# Fitting an antibody to a GIY-YIG domain

A surface that mixes charged side chains, exposed hydrophobic groups and a glycine-containing loop poses a difficult chemical problem. A binder must cover the greasy parts while giving each polar group it buries a replacement for the water it loses. The target here, a GIY-YIG domain-containing protein from Bacillota, presents such a surface to an antibody Fv.

Target sequence: MINNYKSSHVEKFKKLKAPEKDGFYTYILLCDDGSLYTGWTVNLAKRIDTHNSGSGAKYTSTRVPVDLVYYEEFDNRSEAMSREWHIKKMTREAKEQLITKL

Starting antibody: VH: QVQLVQSGAEVKKPGASVKVSCKGSGYFSTEDQMHWVRQAPGQRLEWIGDIIIEIGVTYYNQKFKGRVTLTVDISASTAYMELSSLRSEDTAVYYCARAGDDGDSPSPMSVWGQGTLVTVSS VL: DVVMTQSPLSLPVTPGEPASISCRSSQSLLTSLGKVILNWYLQKPGQSPQLLIYGGSDRFSGVPDRFSGSGSGTDFTLKISRVEAEDVGVYYCMQLFELPYTFGQGTKVEIK

All structures and binding outcomes below are computed predictions, and none comes from an experiment. Residues are numbered sequentially along each chain, not by an antibody scheme. Each variant is compared with its parent, the best design up to that point.

## 1. Heavy-chain 106

Changing heavy-chain proline 106 to leucine raises predicted affinity sharply. Proline rests against target Trp85, while leucine reaches both Trp85 and Met81, probably covering this hydrophobic patch more fully. Light-chain Thr31 also gains a hydrogen bond to target Ser82. This variant becomes the parent.

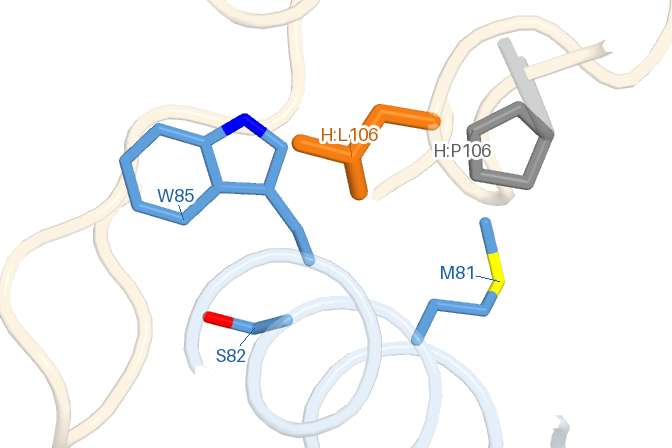
Heavy-chain proline 106 (gray, overlaid on the new pose) to leucine (orange), with target Met81, Ser82 and Trp85 in blue. The close-ups each come from a single predicted structure, whose polar contacts are dashed; a bond that most other predictions lack is treated as absent in the text.

## 2. Heavy-chain 27 and 52, light-chain 32

Heavy-chain tyrosine 27 to valine and isoleucine 52 to leucine, with light-chain serine 32 to valine, are predicted to be deleterious. The tyrosine hydrogen-bonds to the target's Gly54 backbone and lies against Ala57, Lys58 and Ser61, whereas valine finds no lasting partner. Light-chain Val32 gives up a side-chain hydrogen bond to target Glu79. Either loss could matter.

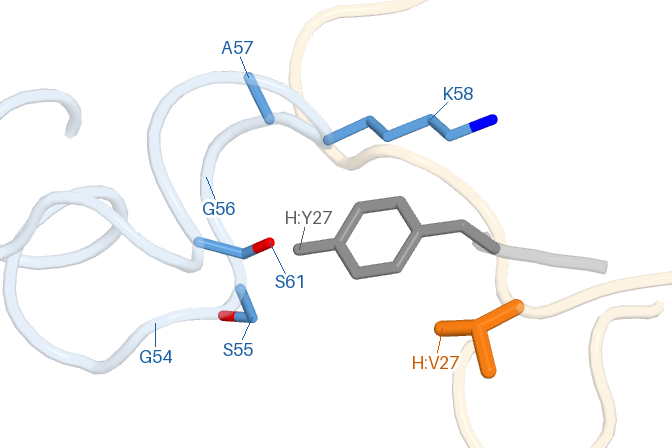
Heavy-chain tyrosine 27 to valine, with target Gly54 through Lys58 and Ser61.

## 3. Heavy-chain 30 and 31, light-chain 33

With heavy-chain threonine 30 to alanine and glutamate 31 to glutamine, plus light-chain leucine 33 to phenylalanine, predicted binding is stronger. Both heavy-chain positions lose hydrogen bonds, but glutamine removes a negative charge near target Glu84. Phenylalanine adds target Phe74 and His86 to leucine's contacts with Ser82 and Arg83. Less repulsion, broader packing or both may explain the gain. All three substitutions carry forward.

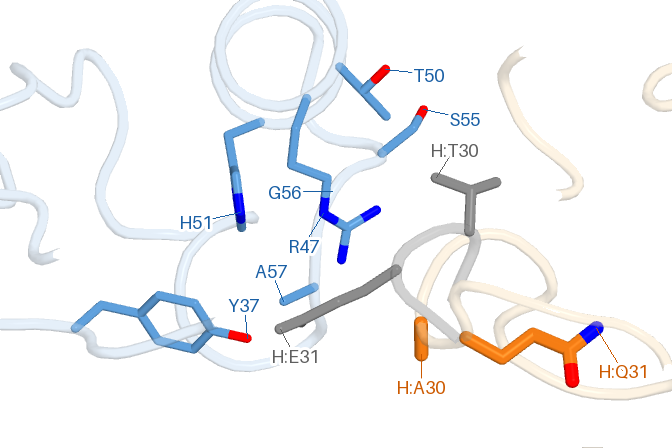
Heavy-chain threonine 30 to alanine and glutamate 31 to glutamine, with target Tyr37, Arg47 and Gly56.

## 4. Light-chain 31

Light-chain threonine 31 to tyrosine makes predicted binding much weaker. The ring lies along target Ser78, Glu79 and Ser82 but lacks threonine's hydrogen bond to Ser82. Heavy-chain Leu106 also loses target Met81, suggesting that the extra bulk disturbs the neighboring fit.

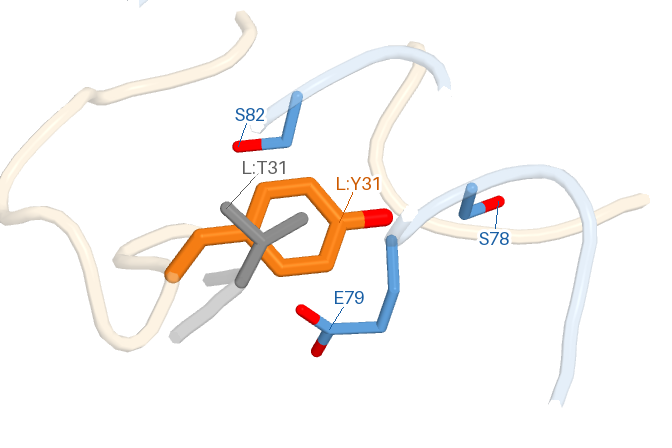
Light-chain threonine 31 to tyrosine, with target Ser78, Glu79 and Ser82.

## 5. Heavy-chain 59

Heavy-chain tyrosine 59 to methionine lowers predicted affinity. Tyrosine sits against target Arg77, which methionine only grazes, and light-chain Leu99 loses its contact there too. A flat ring probably supports the arginine better than a flexible chain does.

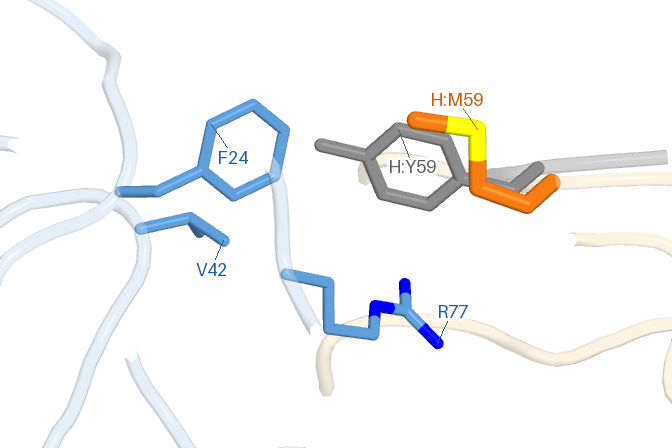
Heavy-chain tyrosine 59 to methionine, with target Phe24, Val42 and Arg77.

## 6. Heavy-chain 29 and 106, light-chain 32

Combining heavy-chain serine 29 to lysine and leucine 106 to tyrosine with light-chain serine 32 to arginine weakens predicted binding. Lysine makes no stable contact, and tyrosine keeps target Met81 but loses Trp85. Arginine trades hydrogen bonds to target Glu79 for a salt bridge, which apparently cannot offset the other changes.

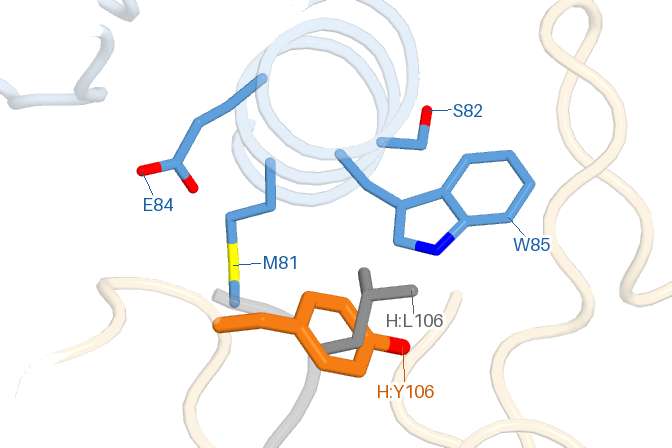
Heavy-chain leucine 106 to tyrosine, with target Met81, Glu84 and Trp85.

## 7. Heavy-chain 29 and 106, light-chain 35

This variant takes heavy-chain serine 29 to threonine and leucine 106 to isoleucine, and light-chain lysine 35 to phenylalanine; predicted affinity falls. Threonine picks up target Ala57, and phenylalanine extends beyond Trp85 to His86 and Lys89. Isoleucine, however, exchanges target Met81 for Lys88, and heavy-chain Ser105 loses its hydrogen bond to that methionine's backbone. These losses may outweigh the added packing.

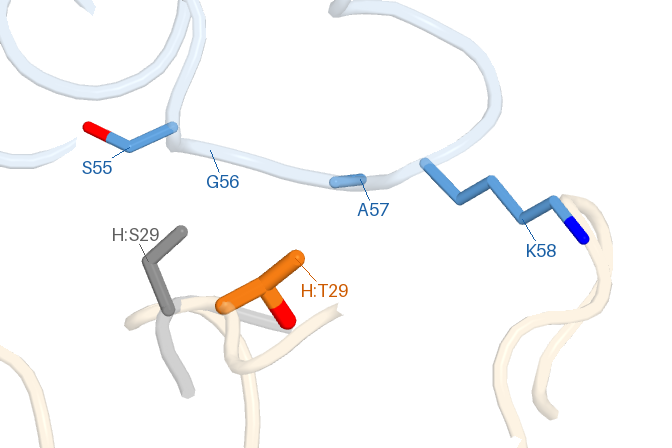
Heavy-chain serine 29 to threonine, with target Ser55 through Lys58.

## 8. Heavy-chain 105, light-chain 33 and 35

Heavy-chain serine 105 to threonine, with light-chain phenylalanine 33 to leucine and lysine 35 to serine, is predicted to be strongly deleterious. Threonine bonds to target Lys88 instead of the Met81 backbone, and the new serine still meets Trp85. Leucine keeps target Arg83 but leaves Phe74, Ser82 and His86, a plausible contributor to the drop.

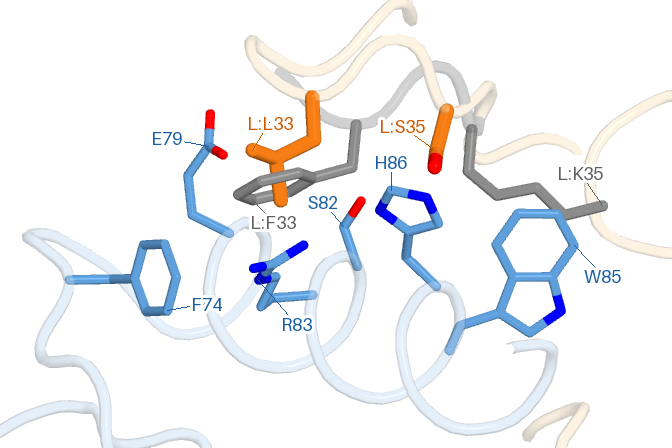
Light-chain phenylalanine 33 to leucine and lysine 35 to serine, with target Phe74, Arg83 and Trp85.

## 9. Heavy-chain 54

Shortening heavy-chain glutamate 54 to aspartate makes predicted binding much stronger. Both acids form a salt bridge with target Arg47, but aspartate adds a hydrogen bond to Thr50 that the parent lacks. Heavy-chain Tyr27 and Ser29 also gain bonds to the target's Gly56 backbone, so the shorter acid may let the neighboring loop settle better. This is the new parent.

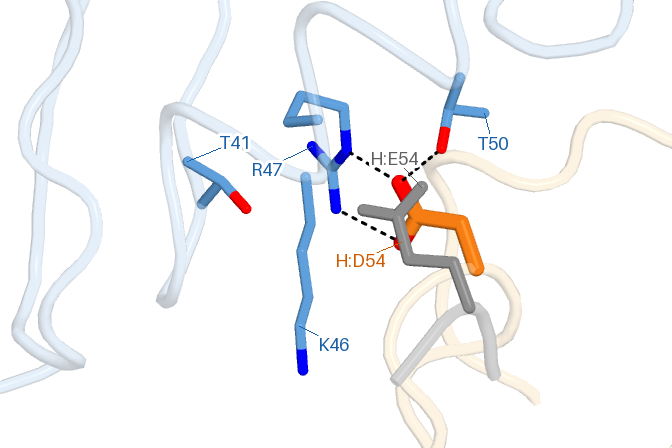
Heavy-chain glutamate 54 to aspartate, with target Lys46, Arg47 and Thr50.

## 10. Heavy-chain 30 and 31, light-chain 37

Heavy-chain alanine 30 to threonine and glutamine 31 to phenylalanine, alongside light-chain isoleucine 37 to tyrosine, reduce predicted affinity. Both rings find new packing, but the heavy-chain pair loses hydrogen bonds to target Ser55, Tyr37 and Arg47. Heavy-chain Tyr27 also loses part of its hold. Added bulk seems a poor exchange for this polar network.

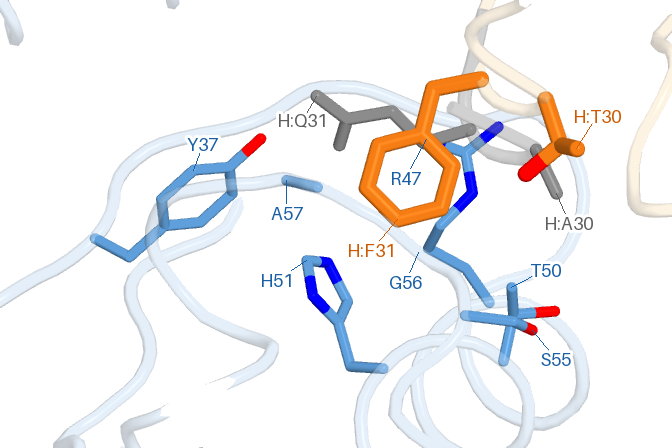
Heavy-chain alanine 30 to threonine and glutamine 31 to phenylalanine, with target Tyr37, Arg47 and His51.

## 11. Heavy-chain 28

Heavy-chain phenylalanine 28 to tyrosine is predicted to be deleterious. Phenylalanine only brushes target Ser55, and tyrosine has no steady partner. The effect is probably indirect, since neighboring heavy-chain Tyr27 loses its bonds to the backbone of target Gly54 and Gly56.

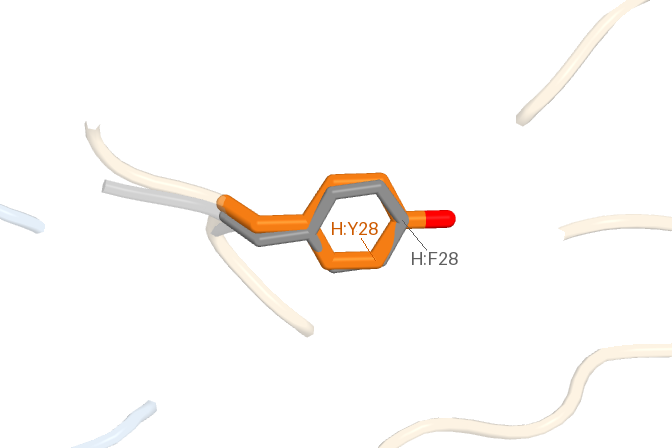
Heavy-chain phenylalanine 28 to tyrosine, with no target residue near enough to draw.

## 12. Heavy-chain 105

On its own, heavy-chain serine 105 to threonine is predicted to be neutral. A hydrogen bond to the target's Met81 backbone gives way to bonds with Glu84 and Lys88, apparently an even trade. This hints that the light-chain substitutions drive the loss in variant 8, although the parent differs. Serine stays.

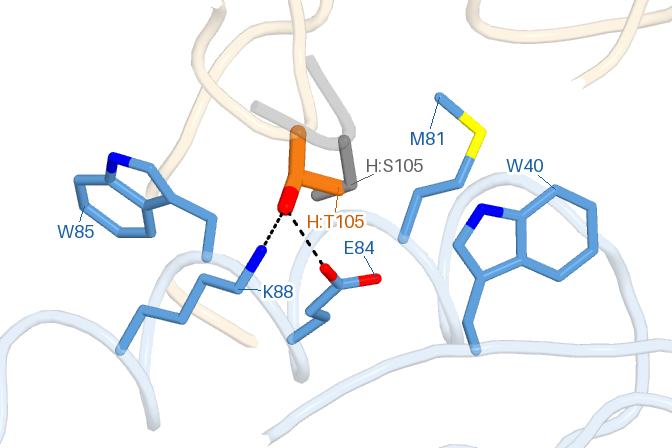
Heavy-chain serine 105 to threonine, with target Met81, Glu84 and Lys88.

## 13. Heavy-chain 31 and 50, light-chain 37

With heavy-chain glutamine 31 to aspartate and aspartate 50 to glutamate, plus light-chain isoleucine 37 to phenylalanine, predicted affinity falls steeply. Glutamate preserves the salt bridge to target Arg77, and phenylalanine adds packing around Met81. The new aspartate keeps target Tyr37 but loses Arg47 and Ala57. It may also revive the repulsion with target Glu84, though no single cause is isolated.

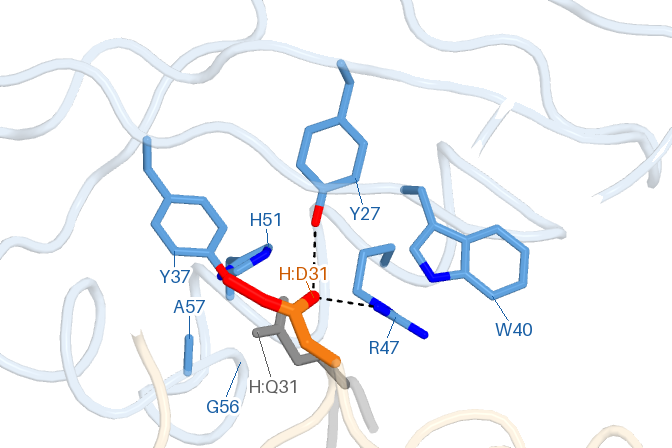
Heavy-chain glutamine 31 to aspartate, with target Tyr37, Arg47, Gly56 and Ala57.

## 14. Heavy-chain 50 and 55, light-chain 33

Heavy-chain aspartate 50 to glutamate and isoleucine 55 to aspartate, with light-chain phenylalanine 33 to leucine, give weaker predicted binding. The bridge to target Arg77 again survives. Heavy-chain Asp55, however, loses isoleucine's packing against target Val42 and Asn43 and brings a like charge near Asp22, while leucine loses target Phe74. Both repulsion and poorer packing could contribute.

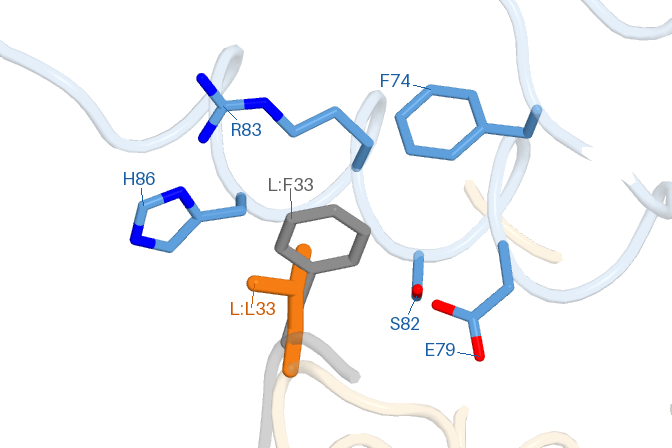
Light-chain phenylalanine 33 to leucine, with target Phe74, Ser82 and Arg83.

## 15. Heavy-chain 33 and 54, light-chain 33

Together, heavy-chain glutamine 33 to aspartate, heavy-chain aspartate 54 to glutamate and light-chain phenylalanine 33 to leucine greatly lower predicted affinity. Heavy-chain position 33 stays marginal to the interface, and leucine again misses target Phe74. Glutamate bonds to both target Arg47 and Thr50, so the Thr50 bond alone is unlikely to explain aspartate's advantage in variant 9.

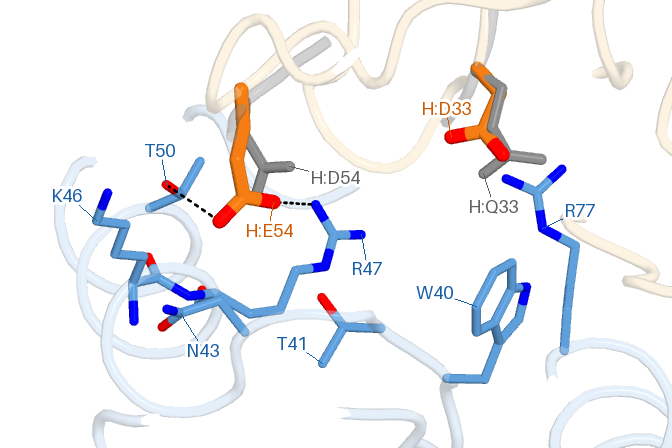
Heavy-chain glutamine 33 to aspartate and aspartate 54 to glutamate, with target Trp40, Arg47, Thr50 and Arg77.

## 16. Heavy-chain 50 and 101, light-chain 32

Heavy-chain aspartate 50 to glycine and aspartate 101 to alanine, with light-chain serine 32 to glycine, leave predicted binding far weaker. Salt bridges to target Arg77 and Lys58 vanish, as does a side-chain hydrogen bond to Glu79. Variant 3 improves despite losing the Lys58 bridge, so the other losses may matter more.

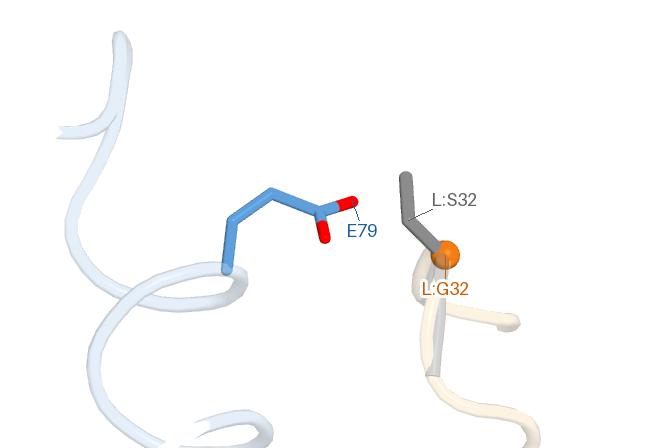
Light-chain serine 32 to glycine, with target Glu79.

## 17. Heavy-chain 35

Heavy-chain histidine 35 to tyrosine leaves predicted affinity essentially unchanged. Either ring makes only glancing contact with target Arg77, and shifts elsewhere appear to cancel. The parent keeps its histidine.

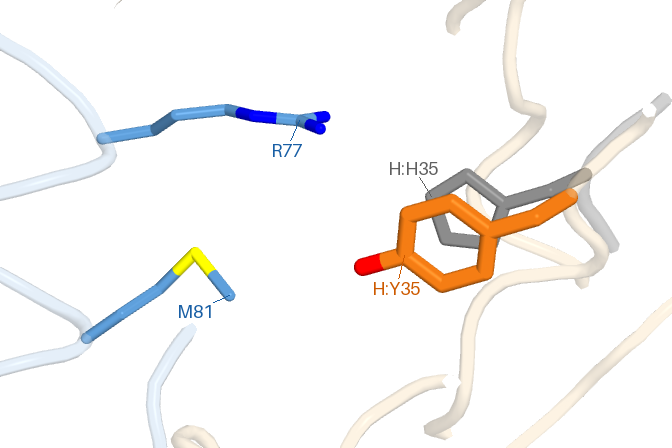
Heavy-chain histidine 35 to tyrosine, with target Arg77 and Met81.

## 18. Heavy-chain 29 and 33, light-chain 99

Heavy-chain serine 29 to histidine and glutamine 33 to leucine, plus light-chain leucine 99 to glutamine, are predicted to be highly deleterious. Histidine forfeits serine's bond to the target's Gly56 backbone, and light-chain Gln99 scarcely reaches target Arg77, where leucine made contact. New packing of heavy-chain Leu33 against target Trp40 and Arg77 seems unable to compensate.

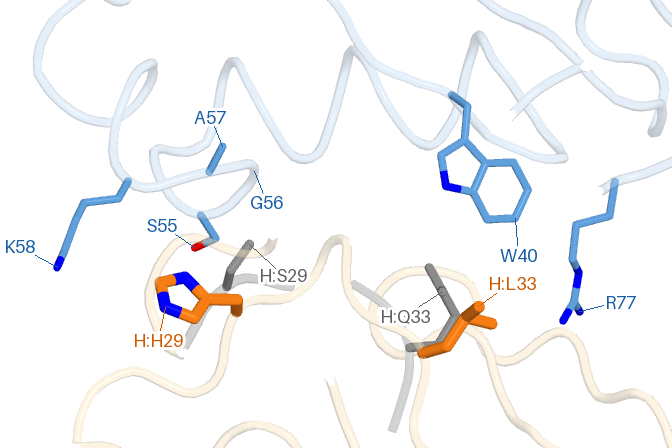
Heavy-chain serine 29 to histidine and glutamine 33 to leucine, with target Trp40, Gly56 and Arg77.

## What this target wants from a binder

The best design overall is variant 9, with much stronger predicted binding than the start. It carries heavy-chain Ala30, Gln31, Asp54 and Leu106, and light-chain Phe33.

Final antibody: VH: QVQLVQSGAEVKKPGASVKVSCKGSGYFSAQDQMHWVRQAPGQRLEWIGDIIIDIGVTYYNQKFKGRVTLTVDISASTAYMELSSLRSEDTAVYYCARAGDDGDSLSPMSVWGQGTLVTVSS VL: DVVMTQSPLSLPVTPGEPASISCRSSQSLLTSFGKVILNWYLQKPGQSPQLLIYGGSDRFSGVPDRFSGSGSGTDFTLKISRVEAEDVGVYYCMQLFELPYTFGQGTKVEIK

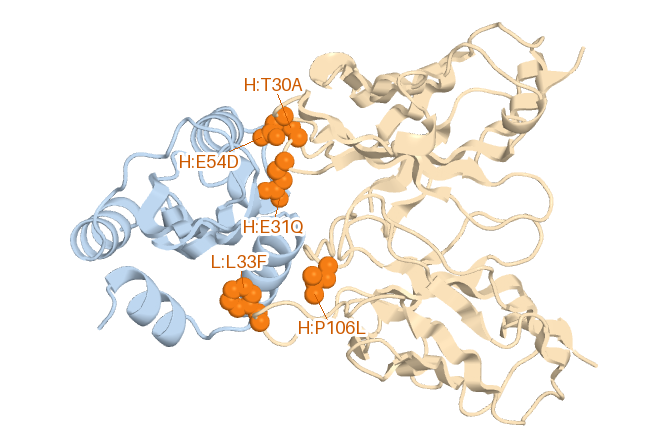
The final complex, with the target pale blue, the antibody pale orange and side chains that differ from the start as orange spheres.

The predictions most clearly favor two heavy-chain residues, each supported by a single substitution: Leu106, spanning target Met81 and Trp85, and the short acid Asp54, facing target Arg47 and Thr50. Around target Arg77, they favor an aromatic ring at heavy-chain 59 and, less certainly, an acid at heavy-chain 50 and a hydrophobic residue at light-chain 99.

Along the target's loop from Gly54 to Ala57, the favored arrangement has heavy-chain Tyr27 and Ser29 bonding to the backbone, with Phe28 between them and uncharged Gln31 nearby. On the light chain, small hydroxyl side chains at 31 and 32 suit target Ser82 and Glu79, and phenylalanine at 33 reaches target Phe74. Many of these preferences come from combined substitutions and remain tentative.

The predictions argue against acids at heavy-chain 31 and 55, a bulky ring at light-chain 31, and stripping away the partners of target Arg77. They also caution against adding packing for its own sake, since several variants that gain it lose hydrogen bonds and are expected to bind more weakly.